# A nanobody at the surface of the histidine utilization repressor

The target is the histidine utilization repressor of Enterobacteriaceae, possibly a single domain of it: MYSSRSRSAPAPFYETVKQDICKKIADGVWQPHDRIPSEAELVAQYGFSRMTINRALRELTDEGWLVRLQGVGTFVAEPKRPVRAV

The starting binder is a nanobody (VHH) of 126 residues: DVQLVESGGGLVQAGGSLRVSCAASGRTDSISIMGWFRQAPGKEREFVAAIWWRVGIAYYADSVKGRFTISRDSAKNTVYLQMNSLKPEDTAVYYCAAFSINRALLSGRTDVSDYWGQGTQVTVSS

The site on the target joins a loop bearing His33, Asp34 and Arg35 to a hydrophobic strand surface formed by Val67, Leu69, Val72 and Phe75, with Asp62 and Glu78 at the margins. The nanobody meets it with all three CDR loops and with framework residues Phe37 and Phe47. Numbering runs sequentially along each chain and follows no antibody scheme.

All structures and binding effects described here are computed predictions, not measurements. Each mutant is built from, and compared with, the best design so far, called the incumbent.

## The Leu69 patch and its flanks

The first mutant combines I57K and F99Y, for a predicted gain. Binder Ile57 only grazes target His33, whereas Lys57 forms a salt bridge with target Asp34. In CDR3, Tyr99 keeps the phenylalanine's contact with target Leu69 and also reaches Val72. Both charge pairing and broader packing could help, and this comparison cannot separate them. The double mutant becomes the incumbent.

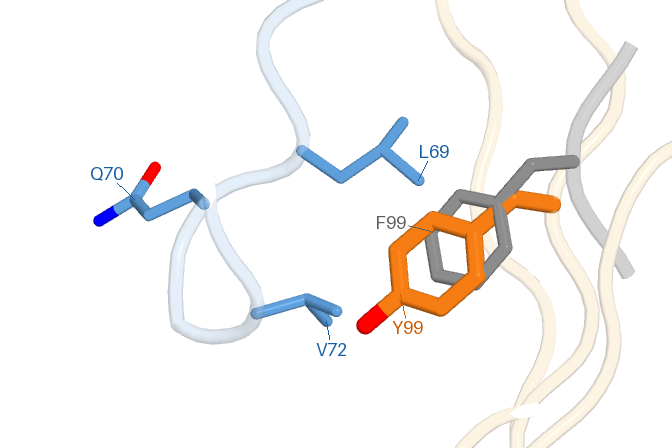
F99Y beside target Leu69, Gln70 and Val72, with the old side chain in gray, the new one in orange and target residues in blue. Here and below, any dashes link polar atoms that lie close in one sampled model; the description keeps to bonds found in a majority of the models.

With I33L in CDR1, the predicted effect is neutral. Leucine lies against target Leu69 as isoleucine does, and binder Trp52 also comes into contact with Leu69. The patch appears to accept either isomer, and the incumbent stands.

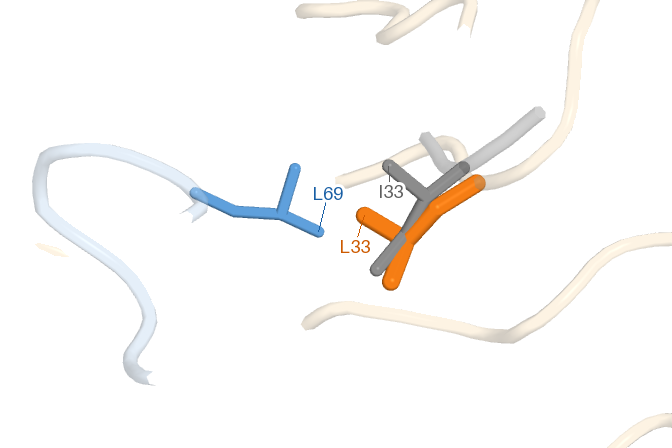
I33L next to target Leu69.

Pairing W52N with R109Y makes the modelled interaction weaker. In the incumbent, Trp52 rests against target His33 and Phe75 and hydrogen-bonds to the His33 backbone, while Arg109 forms a salt bridge with target Asp62. The mutant cannot be placed reliably, so its contacts are unknown. Losing the large ring, the charge or both may be responsible, and neither substitution is kept.

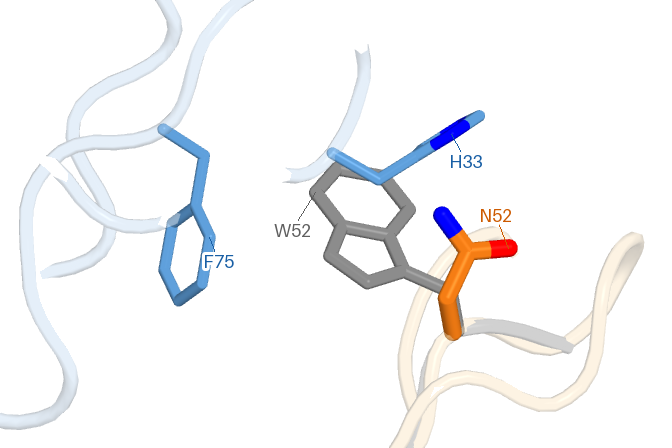
W52N near target His33 and Phe75, with the mutant laid onto the earlier design's pose.

T110E leaves predicted binding about level. Binder Thr110 brushes target Thr61, and glutamate merely skims Leu66, Val67 and Ala77, although binder Arg109 gains packing against target Asp62. The new carboxylate finds no charged partner, which may be why it matters little. Threonine stays.

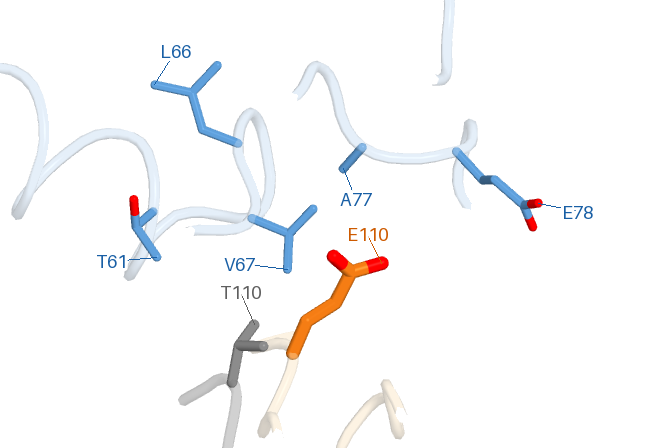
T110E with target Thr61, Leu66, Val67, Ala77 and Glu78.

## The His33 loop and the adjoining strands

V55S in CDR2 brings a predicted gain. Valine simply leans on target His33; serine preserves that contact and adds a hydrogen bond to the histidine. Nearby, binder Lys57 gains a hydrogen bond to the backbone of target Pro32. A short hydroxyl side chain seems to suit the imidazole while letting its neighbour settle against the loop. Ser55 is carried forward.

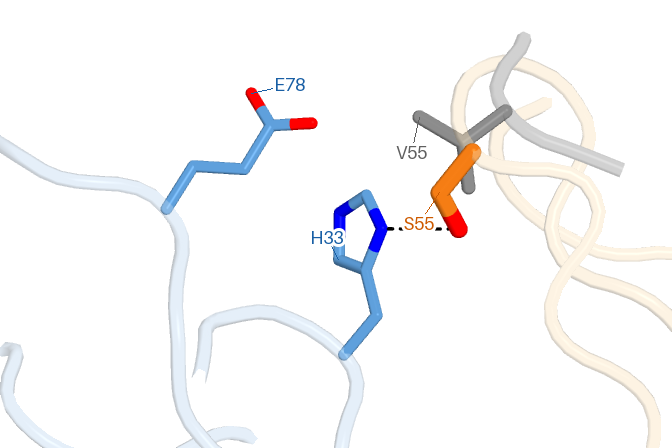
V55S with target His33 and Glu78.

The modelled interaction gets stronger with I33V, A104D and D111T together. Binder Val33 touches target Leu69 just as isoleucine does, and positions 104 and 111 have no persistent target contact before or after. The contacts do not explain the result, and no single substitution can be credited. All three enter the incumbent.

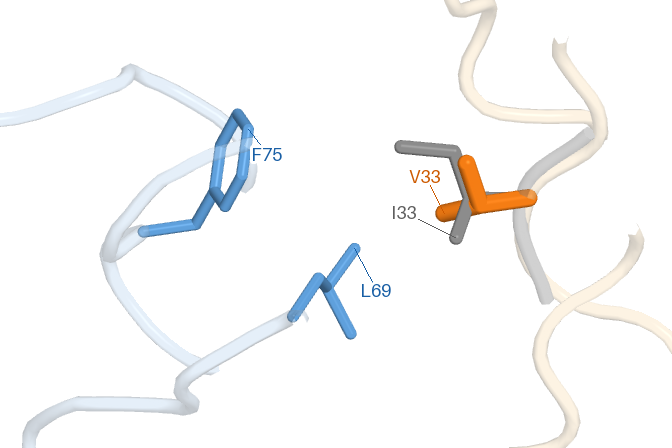
I33V beside target Leu69 and Phe75.

Combining W52T and Y99H produces a large predicted loss, and the mutant is set aside. It gives up the Trp52 ring against target His33 and Phe75, along with Tyr99, which in this incumbent covers target Leu69 and Val72 and hydrogen-bonds to the Gln70 backbone. No dependable pose emerges. Smaller, more polar residues probably cover these surfaces poorly, though the share of each is unknown.

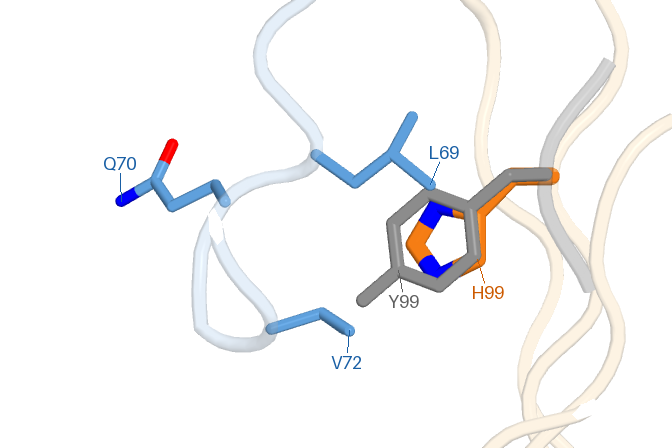
Y99H near target Leu69, Gln70 and Val72, with the mutant laid onto the earlier design's pose.

For S55Q, the predicted effect is negative. Glutamine still contacts target His33 but lacks serine's hydrogen bond. Binder Lys57 loses its hold on target Pro32 and His33, and binder Tyr59 its packing on Asp34. A new hydrogen bond from binder Arg103 to the target Glu78 backbone does not compensate. Polarity alone seems insufficient without the right reach, and serine remains.

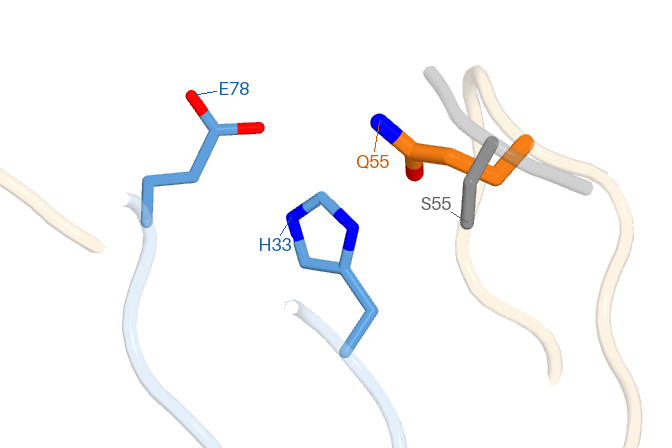
S55Q with target His33 and Glu78.

W52N together with I101Y makes the modelled interaction much weaker. The binder shifts on the target. Asn52 hydrogen-bonds to target Asp34 and the backbone of Pro32 and His33, but lacks tryptophan's contact with Phe75. Tyr101 touches target His33, Val67 and Ala77, where isoleucine covers Val67 and Leu69. Binder Val33 picks up Phe75, yet Ser55 leaves His33 and Lys57 loses its bond to Pro32. The new contacts apparently cannot replace the original arrangement, and the incumbent is unchanged.

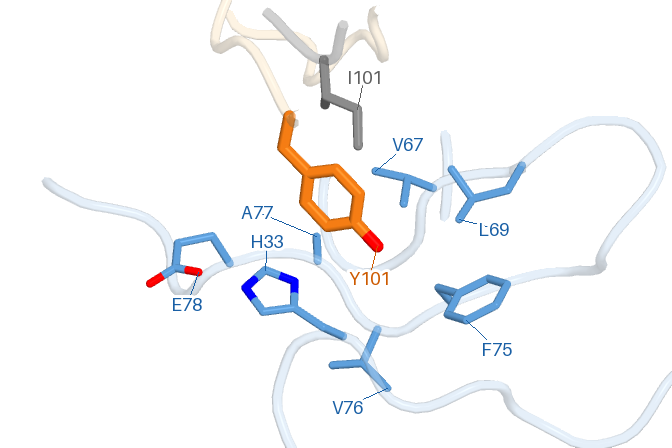
I101Y among target His33, Val67, Leu69, Phe75 and Ala77.

## Around target Asp34

A large predicted loss follows K57L with Y99I. Leucine can reproduce neither the salt bridge from Lys57 to target Asp34 nor its side-chain hydrogen bonding, and isoleucine lacks the ring and hydroxyl that Tyr99 presents to the target strands. The mutant has no trustworthy pose, so these explanations rest on chemistry and the incumbent's contacts. Both substitutions are dropped.

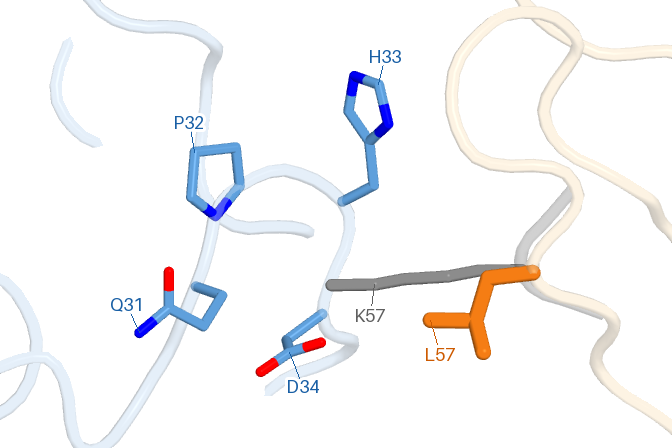
K57L near target Gln31, Pro32, His33 and Asp34, with the mutant laid onto the earlier design's pose.

On its own, K57N has a strongly negative predicted effect. Lysine engages target Pro32, His33 and Asp34, while the shorter, neutral asparagine hardly reaches them. Binder Trp52 also loses its hydrogen bond to the His33 backbone, and Ser55 and Tyr59 lose packing on the same loop. This single substitution suggests that lysine's length and charge help hold much of CDR2 in place. Lys57 is retained.

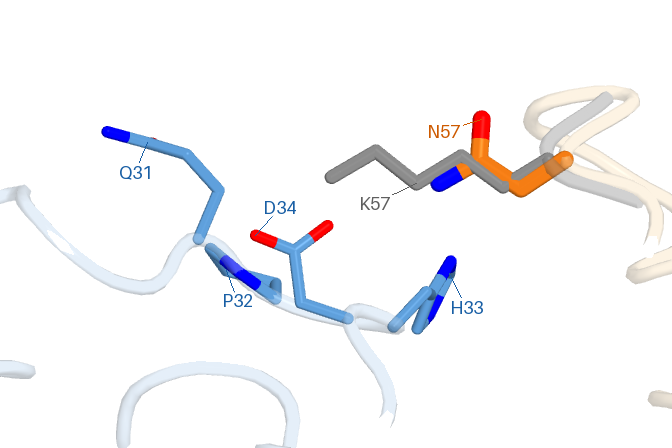
K57N beside target Gln31, Pro32, His33 and Asp34.

## CDR2 and CDR3 across the site

W53L strengthens the modelled interaction. Neither tryptophan nor leucine makes lasting contact with the target, although binder Arg103 now lies against target Lys80. An indirect effect on loop shape is possible, but the contacts offer no clear cause. Leu53 joins the incumbent.

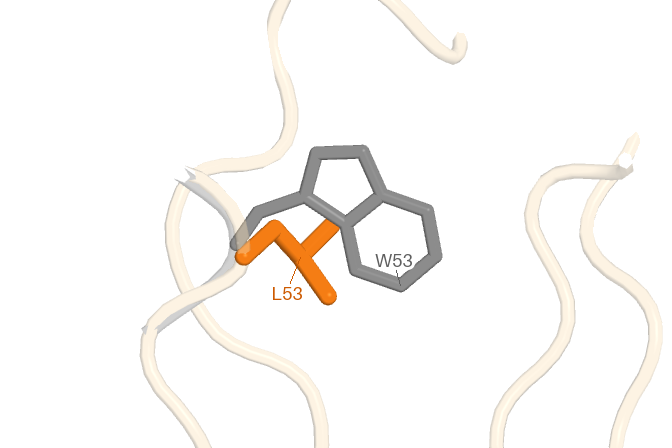
W53L, with no target residue close enough to be drawn.

The triple mutant S55V, Y99F and D114S shows a predicted loss. Val55 and Phe99 preserve the packing of their predecessors but lack the hydroxyls that bond to target His33 and the Gln70 backbone, respectively. Binder Lys57 again lets go of target Pro32 and His33, while position 114 has no regular target contact in either form. The missing hydrogen bonds are a plausible cause, though the substitutions cannot be weighed separately. None is adopted.

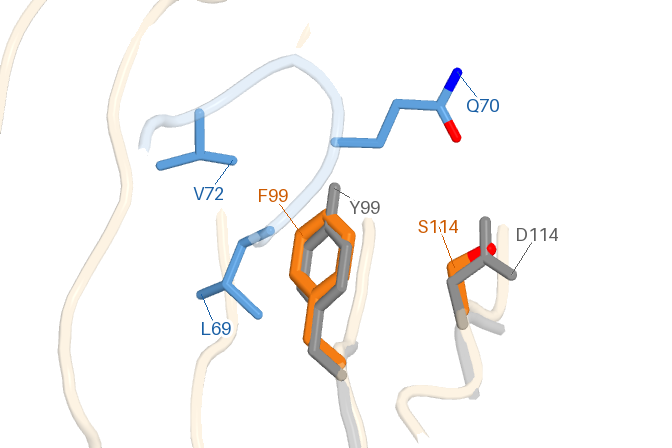
Y99F and D114S, shown with target Leu69, Gln70 and Val72.

With S55A and Y99F, the modelled interaction gets far weaker. The same hydroxyls are absent, and alanine scarcely touches target His33. Binder Lys57 loses its Pro32 and His33 contacts, and the salt bridge between binder Arg54 and target Glu78 also disappears. Smallness alone does not seem to reproduce what serine offers, although Phe99 may share in the loss. The incumbent holds.

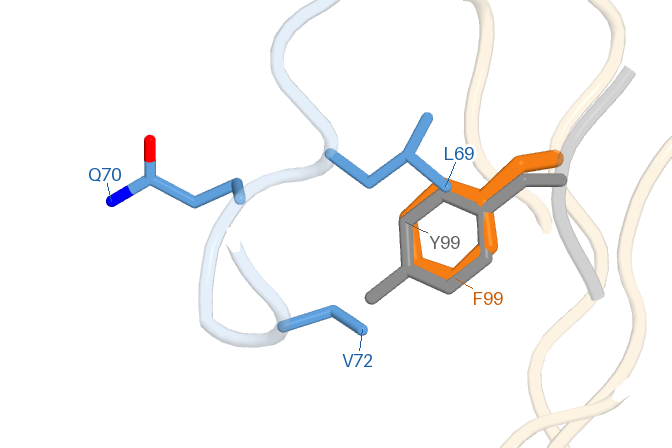
Y99F beside target Leu69, Gln70 and Val72.

Y59G causes a large predicted loss. Binder Tyr59 hydrogen-bonds to the backbone of target His33 and Arg35 and lies against Asp34, Arg35 and Phe75; glycine maintains none of this. Tyrosine appears valuable because its ring and polar groups tie the target's loop and strand surface to one binder position. It stays.

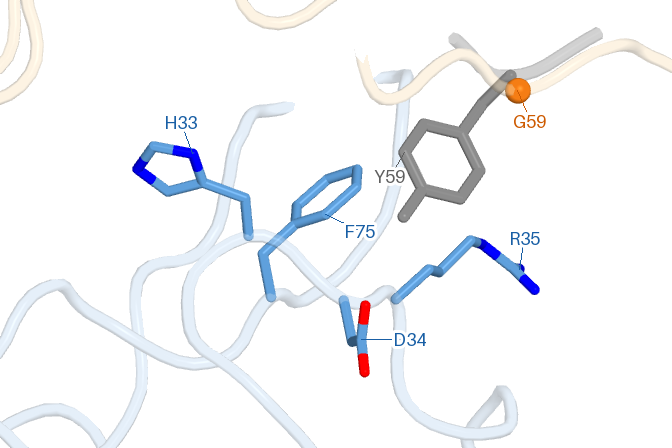
Y59G with target His33, Asp34, Arg35 and Phe75.

Predicted binding hardly moves with I101L. Binder Ile101 contacts target Val67 and Leu69, and leucine keeps only Val67. Other binder residues also cover Leu69, which may make that contact dispensable. The incumbent keeps isoleucine.

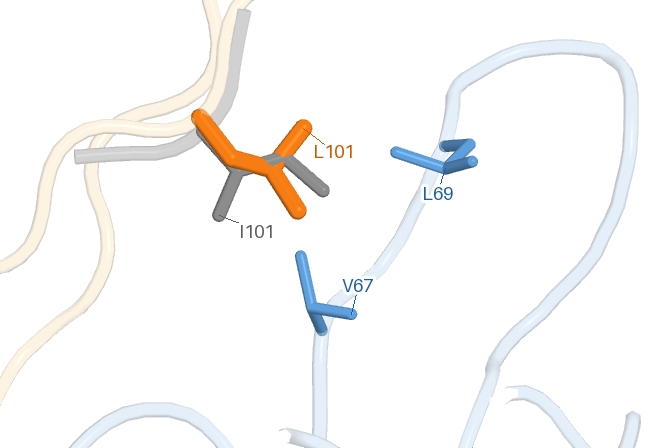
I101L beside target Val67 and Leu69.

The predicted effect of Y99L with R103W is strongly negative. Leu99 retains target Leu69 but gives up Val72 and the Gln70 hydrogen bond. Trp103 still rests on target Lys80 but lacks arginine's hydrogen bonds to the backbone of Glu78 and Pro79. Binder Phe37 leaves target Gly71 and Val72, and binder Lys65 comes close to the like-charged target Arg35. Lost polar anchors and reduced packing may both contribute, and the pair is discarded.

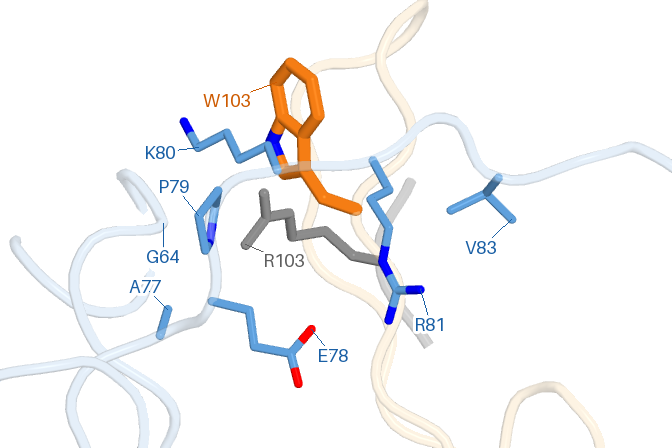
R103W among target Ala77, Glu78, Pro79, Lys80 and Arg81.

S55R weakens the modelled interaction. Arginine contacts target His33 without serine's hydrogen bond to it, and bonds instead to the Pro32 backbone. Binder Lys57 loses its own Pro32 bond and its His33 packing, and Tyr59 loses packing on target Asp34. The long side chain seems to compete with its neighbour, so Ser55 stays.

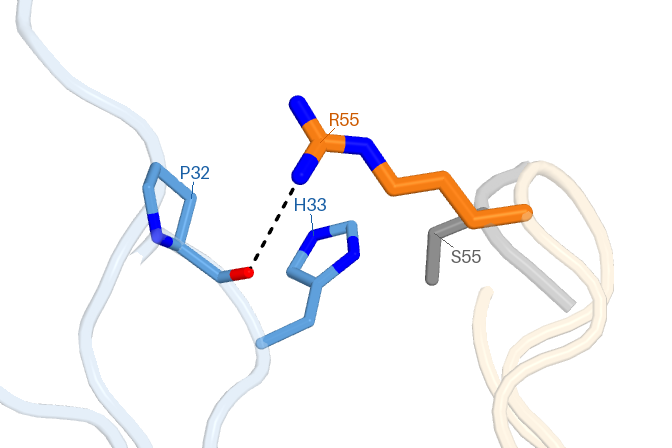
S55R beside target Pro32 and His33.

## The assembled interface

The best design overall is the incumbent established by W53L: DVQLVESGGGLVQAGGSLRVSCAASGRTDSISVMGWFRQAPGKEREFVAAIWLRSGKAYYADSVKGRFTISRDSAKNTVYLQMNSLKPEDTAVYYCAAYSINRDLLSGRTTVSDYWGQGTQVTVSS

It carries I33V, W53L, V55S, I57K, F99Y, A104D and D111T. Its predicted gain over the start is large, and its interface is modelled with confidence.

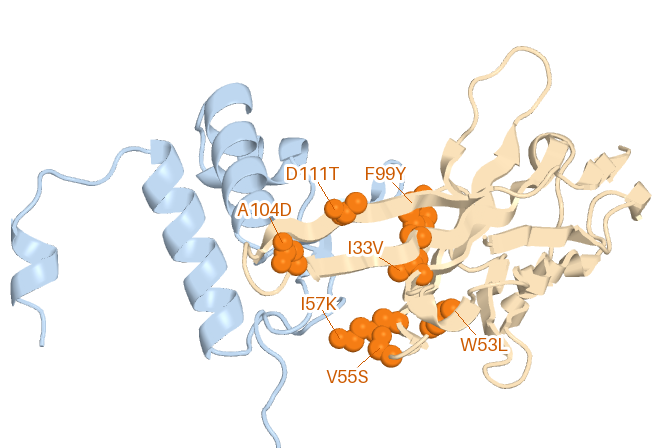
The whole final complex, with the target in pale blue, the binder in pale orange and the side chains that differ from the start as orange spheres.

## What this target asks of a binder

At the target's Pro32–Arg35 loop, the predictions favor a closely fitted CDR2: a short hydroxyl at binder position 55 for His33, a long cation at 57 for Asp34, and tyrosine at 59 for the backbone and Phe75. Single substitutions support each of these.

On the target's hydrophobic strands, they favor Trp52 and Tyr99, though both are varied only alongside other positions. Binder positions 33 and 101 tolerate modest aliphatic exchanges, while Phe37, Phe47 and Val112 supply further packing. At the edge, binder Arg54 pairs with target Glu78, and Arg103 bonds to the nearby backbone.

The predictions argue against long or hydroxyl-free side chains at 55, a short neutral one at 57, removal of the ring at 59, and combinations that strip the large aromatics from 52 or 99. Added contacts are unlikely to pay if they loosen the grip of Ser55 and Lys57 on the target's loop.